Mutating a minibinder against TBCC domain-containing protein 1

A cysteine sits beside a glycine in the tight turn between two strands of our target, TBCC domain-containing protein 1 from Pleocyemata. From this turn the site runs across hydrophobic strand residues to a polar edge rich in arginine. All structures and binding effects described here come from computation, and none has been measured.

The target sequence, possibly one domain of the protein, is: MYICELVDGLTAHMGDDTAPCDLKIRRCSKSNIYILQPIRNAVIHKCHDTRIVLGPVSGRIRLSECRNTTLVCAARSVVIADCRGLIVHTLTPQRPILVGGRTQGVTLAPLNIHYPRLKHHMAKAQLQSHINMWNRPLHLECGRIREVRFQLPS

The starting minibinder, 71 residues long, is: MKRFRLEFEGDYLVIYDLIKGVRKFRLDDKKKKKKLMKTLIEVITETLDPEDYEKHIKVYKEVIERMKKLQ

Backbone model:
Amino acid sequence: MYICELVDGLTAHMGDDTAPCDLKIRRCSKSNIYILQPIRNAVIHKCHDTRIVLGPVSGRIRLSECRNTTLVCAARSVVIADCRGLIVHTLTPQRPILVGGRTQGVTLAPLNIHYPRLKHHMAKAQLQSHINMWNRPLHLECGRIREVRFQLPS
Amino acid sequence: MKRFRLEFEGDYLVIYDLIKGVRKFRLDDKKKKKKLMKTLIEVITETLDPEDYEKHIKVYKEVIERMKKLQ
């Protein structure tokens, strides 16, 4: 699934009994995006001032070059590269990874959404872990690694 | 299925990648430091197995420590 150049818009998809699919969201701004179905791998690139709510990601979700954007999803792996002013509500069994010296103003928080099929989609994405590492992020820069202090959203 | 295997061989780190093949880095090569560290970040960010994920982070830390000793 590919969502590209949505500006000041709304798109919403509700899945049924489908296998996880790949998702790409590129160059969206001032928008609300709801993709409530199992997802395999997701890429969110060059989005700003946008709210993105996804079904469970069985693989990796990567946000790159985004700003002033909110993400809500469960995922096996969360990677945030060269982003500014993100709010990410997640349930993830692996420590979130922040990459690059330009990555700043990232707020991580536990998953805070429910929809009727969520538990079923979590099972299809194989994300039935009681472990949530949302509060244990690592920041990787060339030649450095540090544990980042998390920020709770207000 | 494990995409990555990382091994220290003397003053080298060898990265076995089922997709991209084998890459070998000499730990005292200052000119290749950025490429090595970027490659390790790639390995970490593309690892989906929780046990391998923690192992790869440990390798990243060990590489940093070994590079400091070789300076």
């Amino acid at each position: 699934m590919y969502i590209c150049e949505l500006v000041d818009g709304l798109t919403a998809h509700m899945g049924d009994d489908t296998a996880p699919c790949d998702l790409k969201i590129r160059r969206c701004s001032k928008s609300n995006i709801y993709i409530l179905q199992p997802i395999r791998n997701a890429v969110i690139h060059k989005c700003h001032d946008t709210r993105i709510v996804l079904g469970p990601v069985s693989g990796r979700i990567r946000l790159s070059e985004c700003r002033n954007t909110t993400l809500v999803c469960a995922a096996r792996s969360v990677v945030i590269a060269d982003c500014r002013g993100l709010i990410v509500h997640t349930l993830t069994p692996q420590r979130p990874i922040l990459v690059g010296g330009r990555t700043q103003g990232v707020t991580l928080a536990p998953l805070n959404i429910h929809y009727p099929r969520l538990k079923h989609h979590m099972a299809k994405a194989q994300l039935q872990s009681h472990i949530n590492m949302w509060n244990r992020p690592l920041h990787l820069e060339c030649g450095r690694i540090r544990e980042v202090r998390f920020q709770l959203p207000s | 299925m494990k995409r990555f295997r990382l091994e220290f061989e003397g003053d080298y780190l060898v990265i076995y990648d089922l997709i991209k093949g084998v890459r070998k880095f000499r730990l005292d090569d200052k000119k290749k430091k950025k490429k090595l560290m970027k490659t390790l970040i790639e390995v970490i960010t593309e690892t989906l197995d929780p046990e391998d994920y923690e192992k790869h982070i440990k390798v990243y830390k060990e590489v940093i420590e070994r590079m400091k000793k070789l300076q």

The binder presents two helices joined by a loop. Broadly, helix 1 runs from the target's C142–G143 turn over L140 and V99 to R60. The loop meets target Q94, and helix 2 returns past R95, L138 and I145. Each trial mutates the best design so far.

Trial 1. The I41V/Y53D variant is compared with the starting design, and its predicted binding is worse. Binder I41 rests against target V99 and L140, while Y53 covers target Q94, R95 and I97 and hydrogen bonds to the R95 backbone. The variant cannot be placed reliably. Shortening both side chains probably sacrifices hydrophobic contact, and the starting design stays.

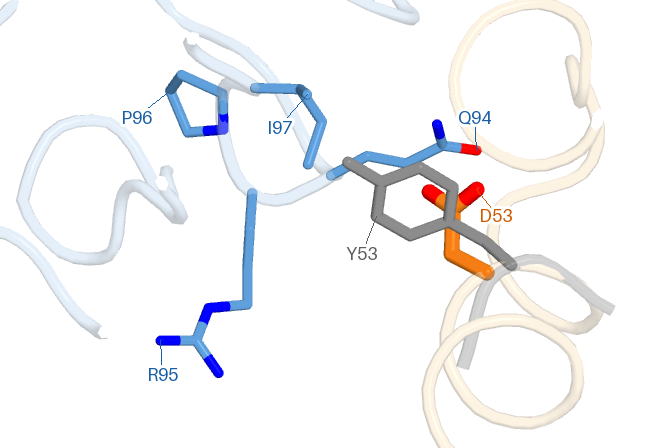
Y53D laid onto the earlier design's pose near target Q94, R95, P96 and I97, with the old side chain gray, the new one orange and target residues blue. These views use one predicted model apiece and draw its polar contacts as dashes; the text follows the consensus of the predictions, so the two can differ.

Trial 2. Here we examine T45I/Y53Q, which enhances predicted binding. In helix 1, I45 lies against target R60 and V79, without the backbone hydrogen bond that T45 makes to R60. In helix 2, Q53 touches only target Q94. Binder E54 gains a salt bridge with target R95, and the L48 backbone a hydrogen bond to Q94. Isoleucine may suit the greasy V79 and glutamine the polar edge, but this trial cannot apportion the credit. Both mutations carry forward.

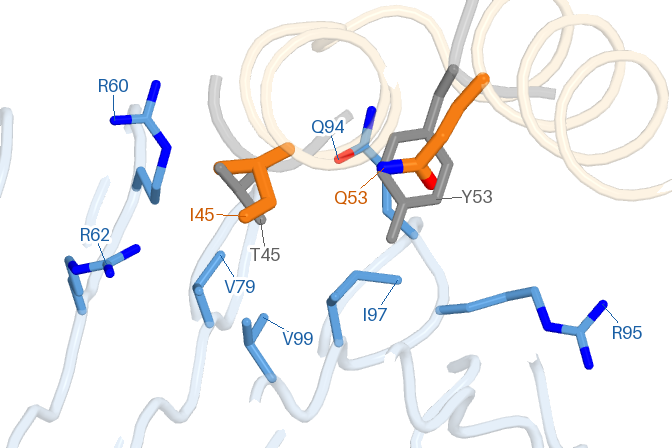
T45I/Y53Q with target R60, R62, V79, Q94, R95, I97 and V99.

Trial 3. Under Q53H/Y60E, computed affinity drops sharply. No dependable pose emerges, and we keep neither mutation. Binder Y60 normally lies against target R144 and I145 and hydrogen bonds to the backbone of E141 and R144. Glutamate would put a charge beside backbone carbonyls and remove the ring, a plausible cause, though H53 may contribute.

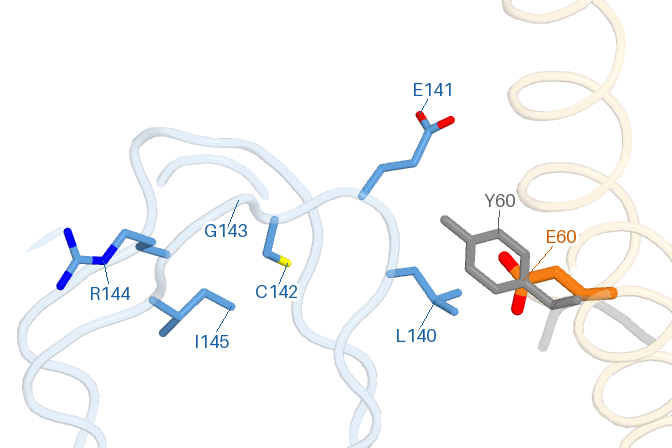
Y60E with the target stretch from L140 to I145.

Trial 4. So here is how the M37Y variant comes out: it is predicted to bind much better. Like the methionine, this helix 1 tyrosine sits against target C142 and G143. Glycine leaves the turn's backbone exposed, and a flat ring probably covers it better than a flexible chain. Binder Y60 also moves a hydrogen bond from the target's R144 backbone to that of G143. Y37 joins the best design so far.

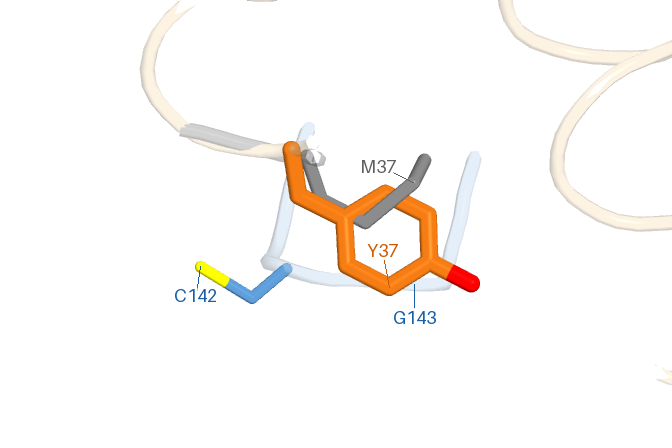
M37Y beside target C142 and G143.

Trial 5. The K61N variant seems, in the model, to bind much less strongly than the best design so far. Binder K61, in helix 2, leans on target I145, which asparagine hardly reaches. The mutation also removes a positive charge near target E147, so both length and charge may matter. Lysine stays.

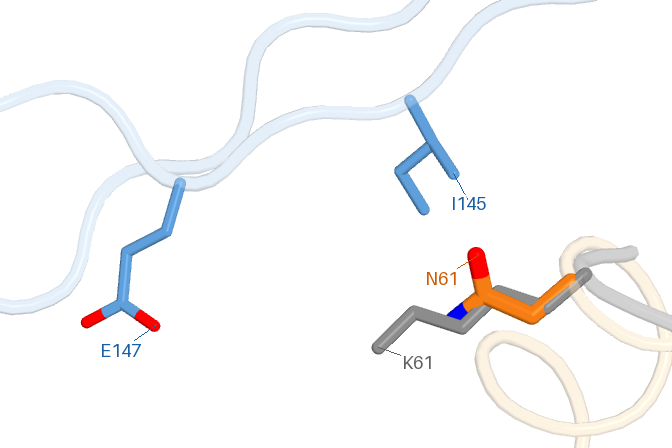
K61N with target I145 and E147.

Trial 6. The Q53Y variant is set against the best design so far, and its predicted binding is far worse. Tyrosine recovers its original contacts with target R95 and I97, including the hydrogen bond to the R95 backbone. However, binder E54 loses its salt bridge to R95, and the backbone hydrogen bond to target Q94 passes from L48 to D49. The ring may crowd this polar edge despite touching more of it. We retain glutamine, which now looks like a contributor to the gain in trial 2.

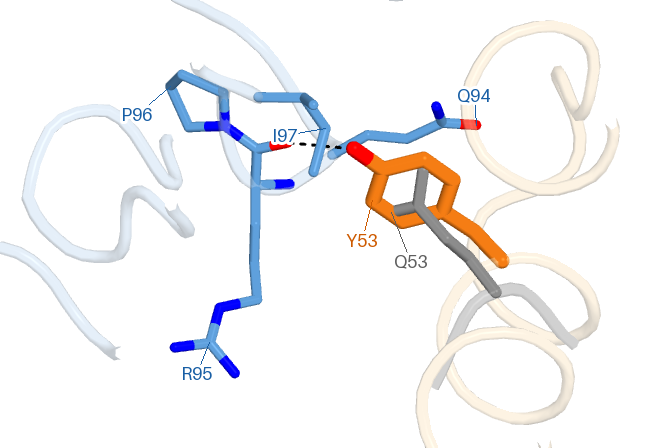
Q53Y with target Q94, R95, P96 and I97.

Trial 7. Next is Y37R/I64T, which greatly diminishes predicted binding. Binder Y37 and I64 flank the target's turn, the first at C142 and G143, the second at G143 and R144. With both made more polar, the model finds no convincing placement. Lost nonpolar cover is a likely explanation, and the pair is discarded.

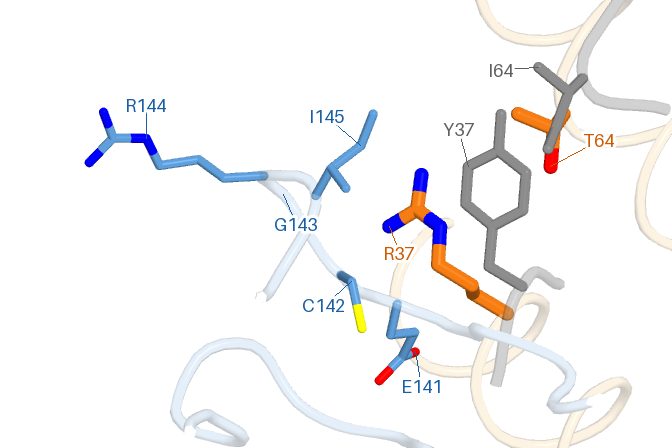
Y37R/I64T with the target stretch from E141 to I145.

Trial 8. With Y37R/I57Q, expected affinity goes down steeply. Besides removing the ring from the turn, this replaces the helix 2 isoleucine that meets target L138 with a polar amide. The pose is again uncertain, and neither change is kept. Y37R is common to this trial and the previous one, so we cannot tell what I57Q would do alone.

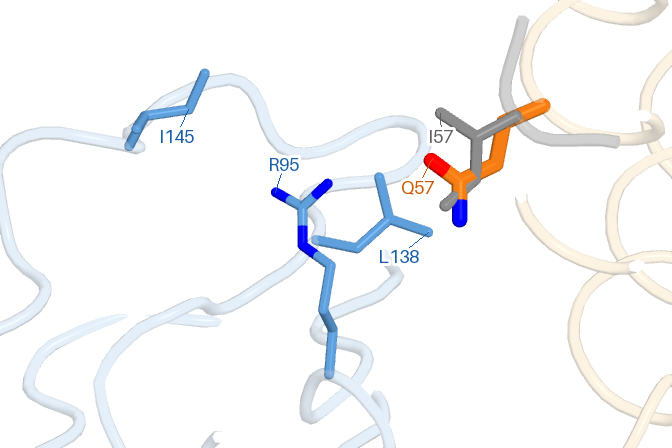
I57Q with target R95, L138 and I145.

Trial 9. As for the Y37Q/L48E variant, it is predicted to bind far worse. Binder L48, in the loop, hydrogen bonds to target Q94 through its backbone, which glutamate could do in principle. That makes the missing ring at binder position 37 a reasonable suspect, but there is no trustworthy pose to check. Both mutations are dropped.

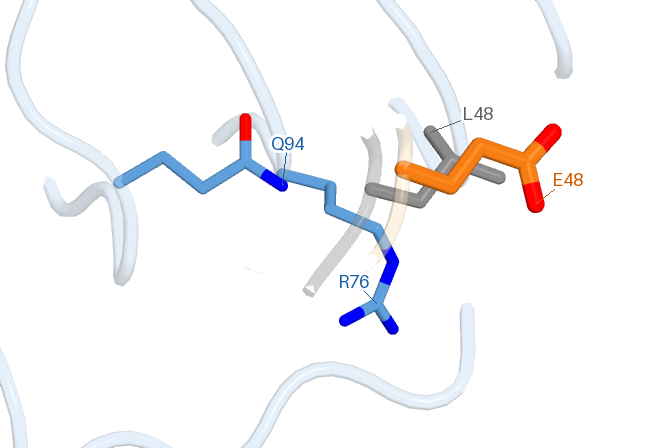
L48E with target R76 and Q94.

Trial 10. The modelled K61W variant appears to bind much less strongly than the best design so far. Tryptophan keeps the contact with target I145, while binder I45 comes away from target R60. Since both a small and a large neutral residue fare poorly at binder position 61, the lysine's charge probably matters, and it stays.

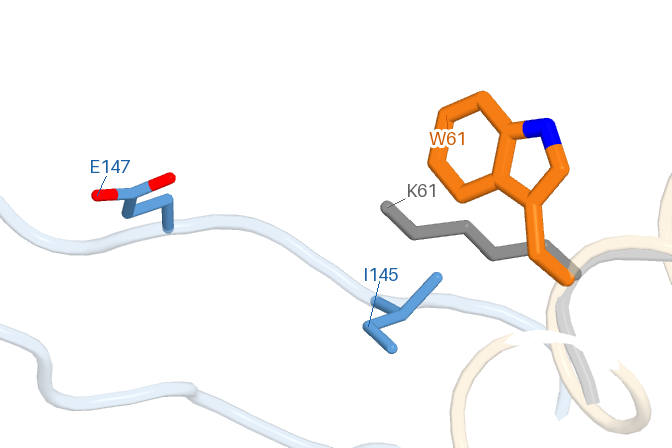
K61W with target I145 and E147.

Trial 11. The Y37G/I45F variant is weighed against the best design so far, and its computed binding is much worse. Glycine strips the ring from the target's turn and may destabilize helix 1, while phenylalanine adds bulk where binder I45 meets target R60 and V79. Without a credible pose these effects cannot be separated. We keep neither.

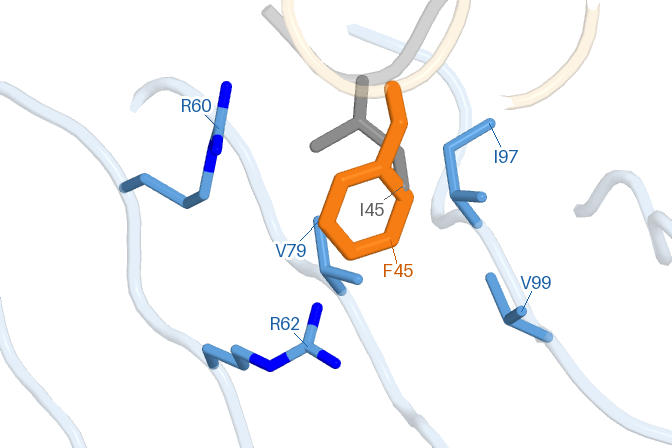
I45F with target R60, R62, V79, I97 and V99.

Trial 12. Here we look at I64F, which sharply reduces predicted binding. Isoleucine touches target G143 and R144, but phenylalanine reaches only G143. Binder Y60 also switches its hydrogen bond from the target's G143 backbone back to that of R144. The ring seems to fit less well than a branched aliphatic chain on this side of the turn, so I64 remains.

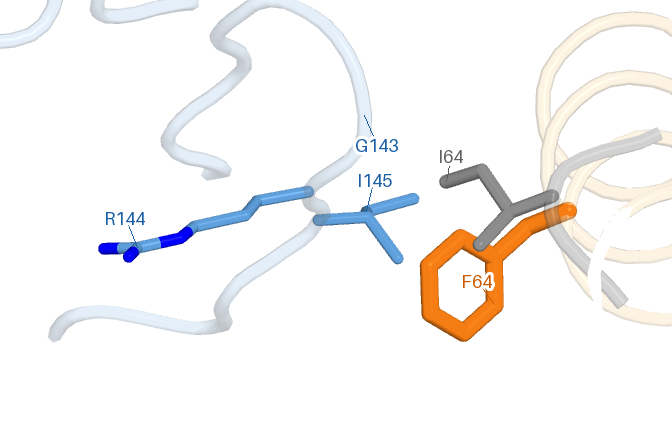
I64F with target G143, R144 and I145.

Trial 13. Under D49Y/K61R, predicted affinity goes up. Binder R61 keeps the contact with target I145 and forms a salt bridge with E147, although it also approaches the like charge of R95. In the loop, D49 only grazes target Q94, whereas Y49 takes over the backbone hydrogen bond from L48. Binder Q53 now engages target R95 and I44 meets I97, while E54 loses its salt bridge. The E147 pairing is an attractive explanation, but neither mutation is tested alone. Both carry forward.

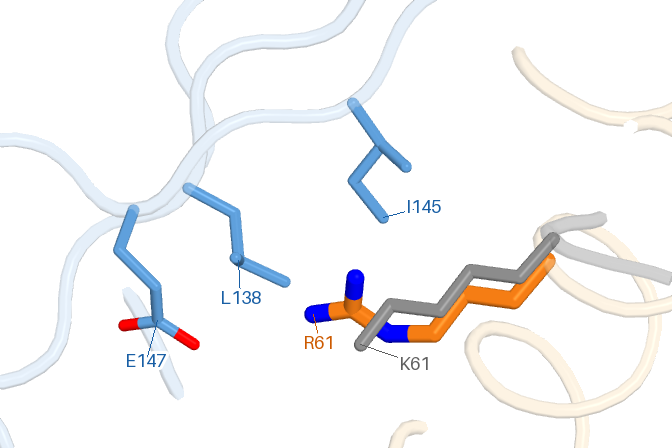
K61R with target L138, I145 and E147.

Trial 14. So how does the I45G variant do? It is predicted to bind about the same. In the best design so far, I45 touches target V79 and its backbone again hydrogen bonds to R60. Glycine makes only glancing contact there, while binder L48 settles against target G59. The isoleucine side chain seems dispensable in this setting, but with nothing gained it stays.

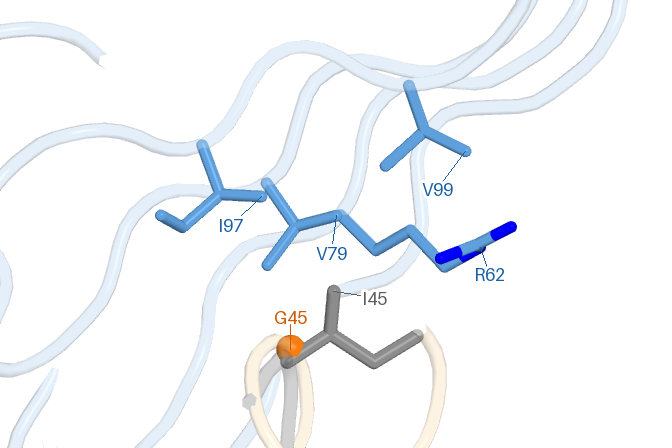
I45G with target R62, V79, I97 and V99.

Trial 15. It seems from the prediction that R61M/I64A binds much less strongly than the best design so far. Binder M61 still touches target I145 but cannot pair with E147. A64 keeps only target G143, giving up R144 and I145. Either loss could hurt, and the return of the salt bridge from binder E54 to target R95 does not compensate. Neither mutation is adopted.

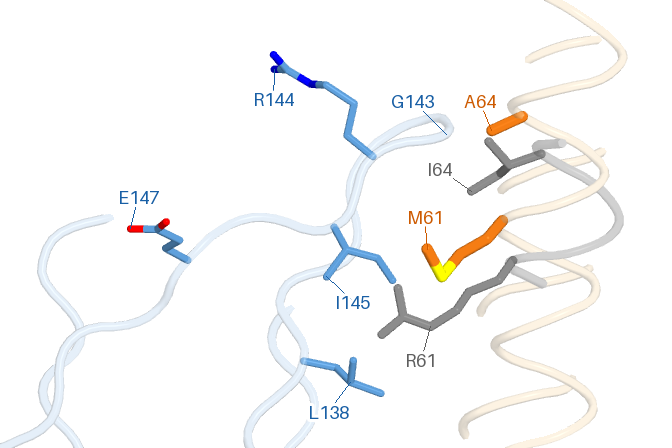
R61M/I64A with target L138, G143, R144, I145 and E147.

Trial 16. The I45A variant is compared with the best design so far, and its predicted binding is far worse. The binder shifts, with the A45 backbone hydrogen bonding to target S77 instead of R60. Binder Y37 leaves the turn, and K38 moves from target C142 toward the like charge of R62. That shift could account for the loss, but the contacts do not explain why alanine provokes it when glycine is tolerated. I45 stays.

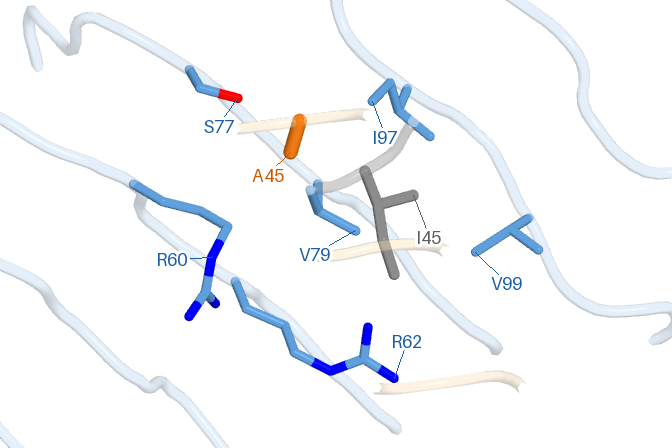
I45A with target R60, R62, S77, V79, I97 and V99.

Trial 17. Here we examine E46K/Y49W, which leaves predicted binding essentially unaffected. Binder E46, in helix 1, forms a salt bridge with target R60, whereas K46 scarcely meets it. W49 preserves the backbone hydrogen bond to target Q94. The salt bridge may be worth little, unless tryptophan offsets its loss. The best design so far stands.

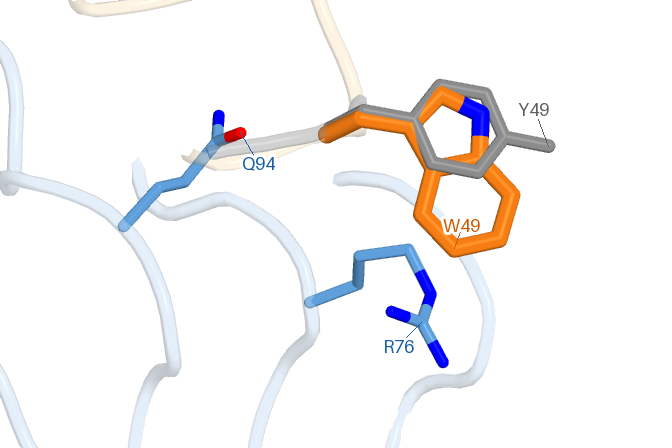
Y49W with target R76 and Q94.

Trial 18. With Y37M/R61E, computed affinity falls a long way. Binder M37 still meets target C142 and G143, and E61 still meets I145. But the pair undoes the gainful mutation of trial 4 and replaces the salt bridge to target E147 with a potentially repulsive charge. Both probably cost something, and both are rejected.

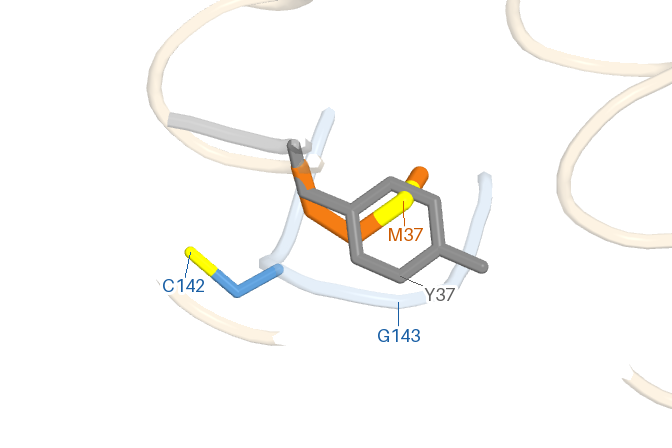
Y37M beside target C142 and G143.

Trial 19. As for the L48W/R61L variant, it is predicted to bind much worse. Binder L48 only brushes the target, while W48 takes the backbone hydrogen bond to target Q94 away from Y49. L61 retains target I145 but loses E147. This fits the other losses of positive charge at binder position 61, though the bulky tryptophan may share the blame. Neither is kept.

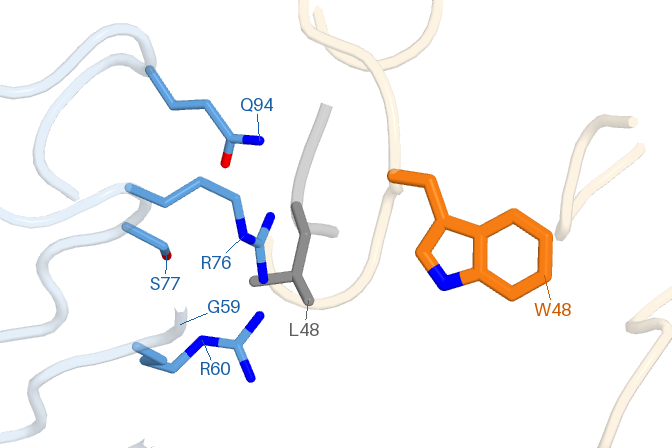
L48W with target G59, R60, R76, S77 and Q94.

The best design overall comes from trial 13 and carries M37Y/T45I/D49Y/Y53Q/K61R. It is predicted to bind far better than the start, with a confidently modelled interface.

Its sequence is: MKRFRLEFEGDYLVIYDLIKGVRKFRLDDKKKKKKLYKTLIEVIIETLYPEDQEKHIKVYREVIERMKKLQ

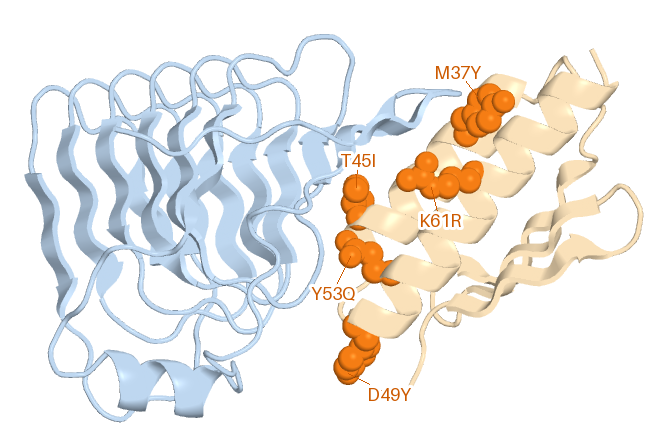
The final complex, with the target pale blue, the binder pale orange and side chains that differ from the start as orange spheres.

The predictions favor a binder that encloses the target's C142–G143 turn. Binder position 37 wants tyrosine, the clearest single gain, and position 64 prefers isoleucine to phenylalanine. Y60 hydrogen bonds to the target backbone there, while binder I41, I44 and I57 cover target V99, L140, I97 and L138. Their individual importance is untested, but nonpolar side chains suit that surface.

Binder position 61 does best with a long, positive side chain that lies along target I145 and can reach E147. At position 53, the predictions prefer glutamine to tyrosine beside target Q94 and R95. The binder's loop holds Q94 through backbone hydrogen bonds, and tyrosine or tryptophan appears acceptable at position 49. Position 45 accepts isoleucine or glycine, and the salt bridge from binder E46 to target R60 may be optional.

The changes to avoid, by these predictions, are removing the ring at binder position 37, losing the positive charge at 61, placing an aromatic residue at 53 or 64, and using alanine at 45.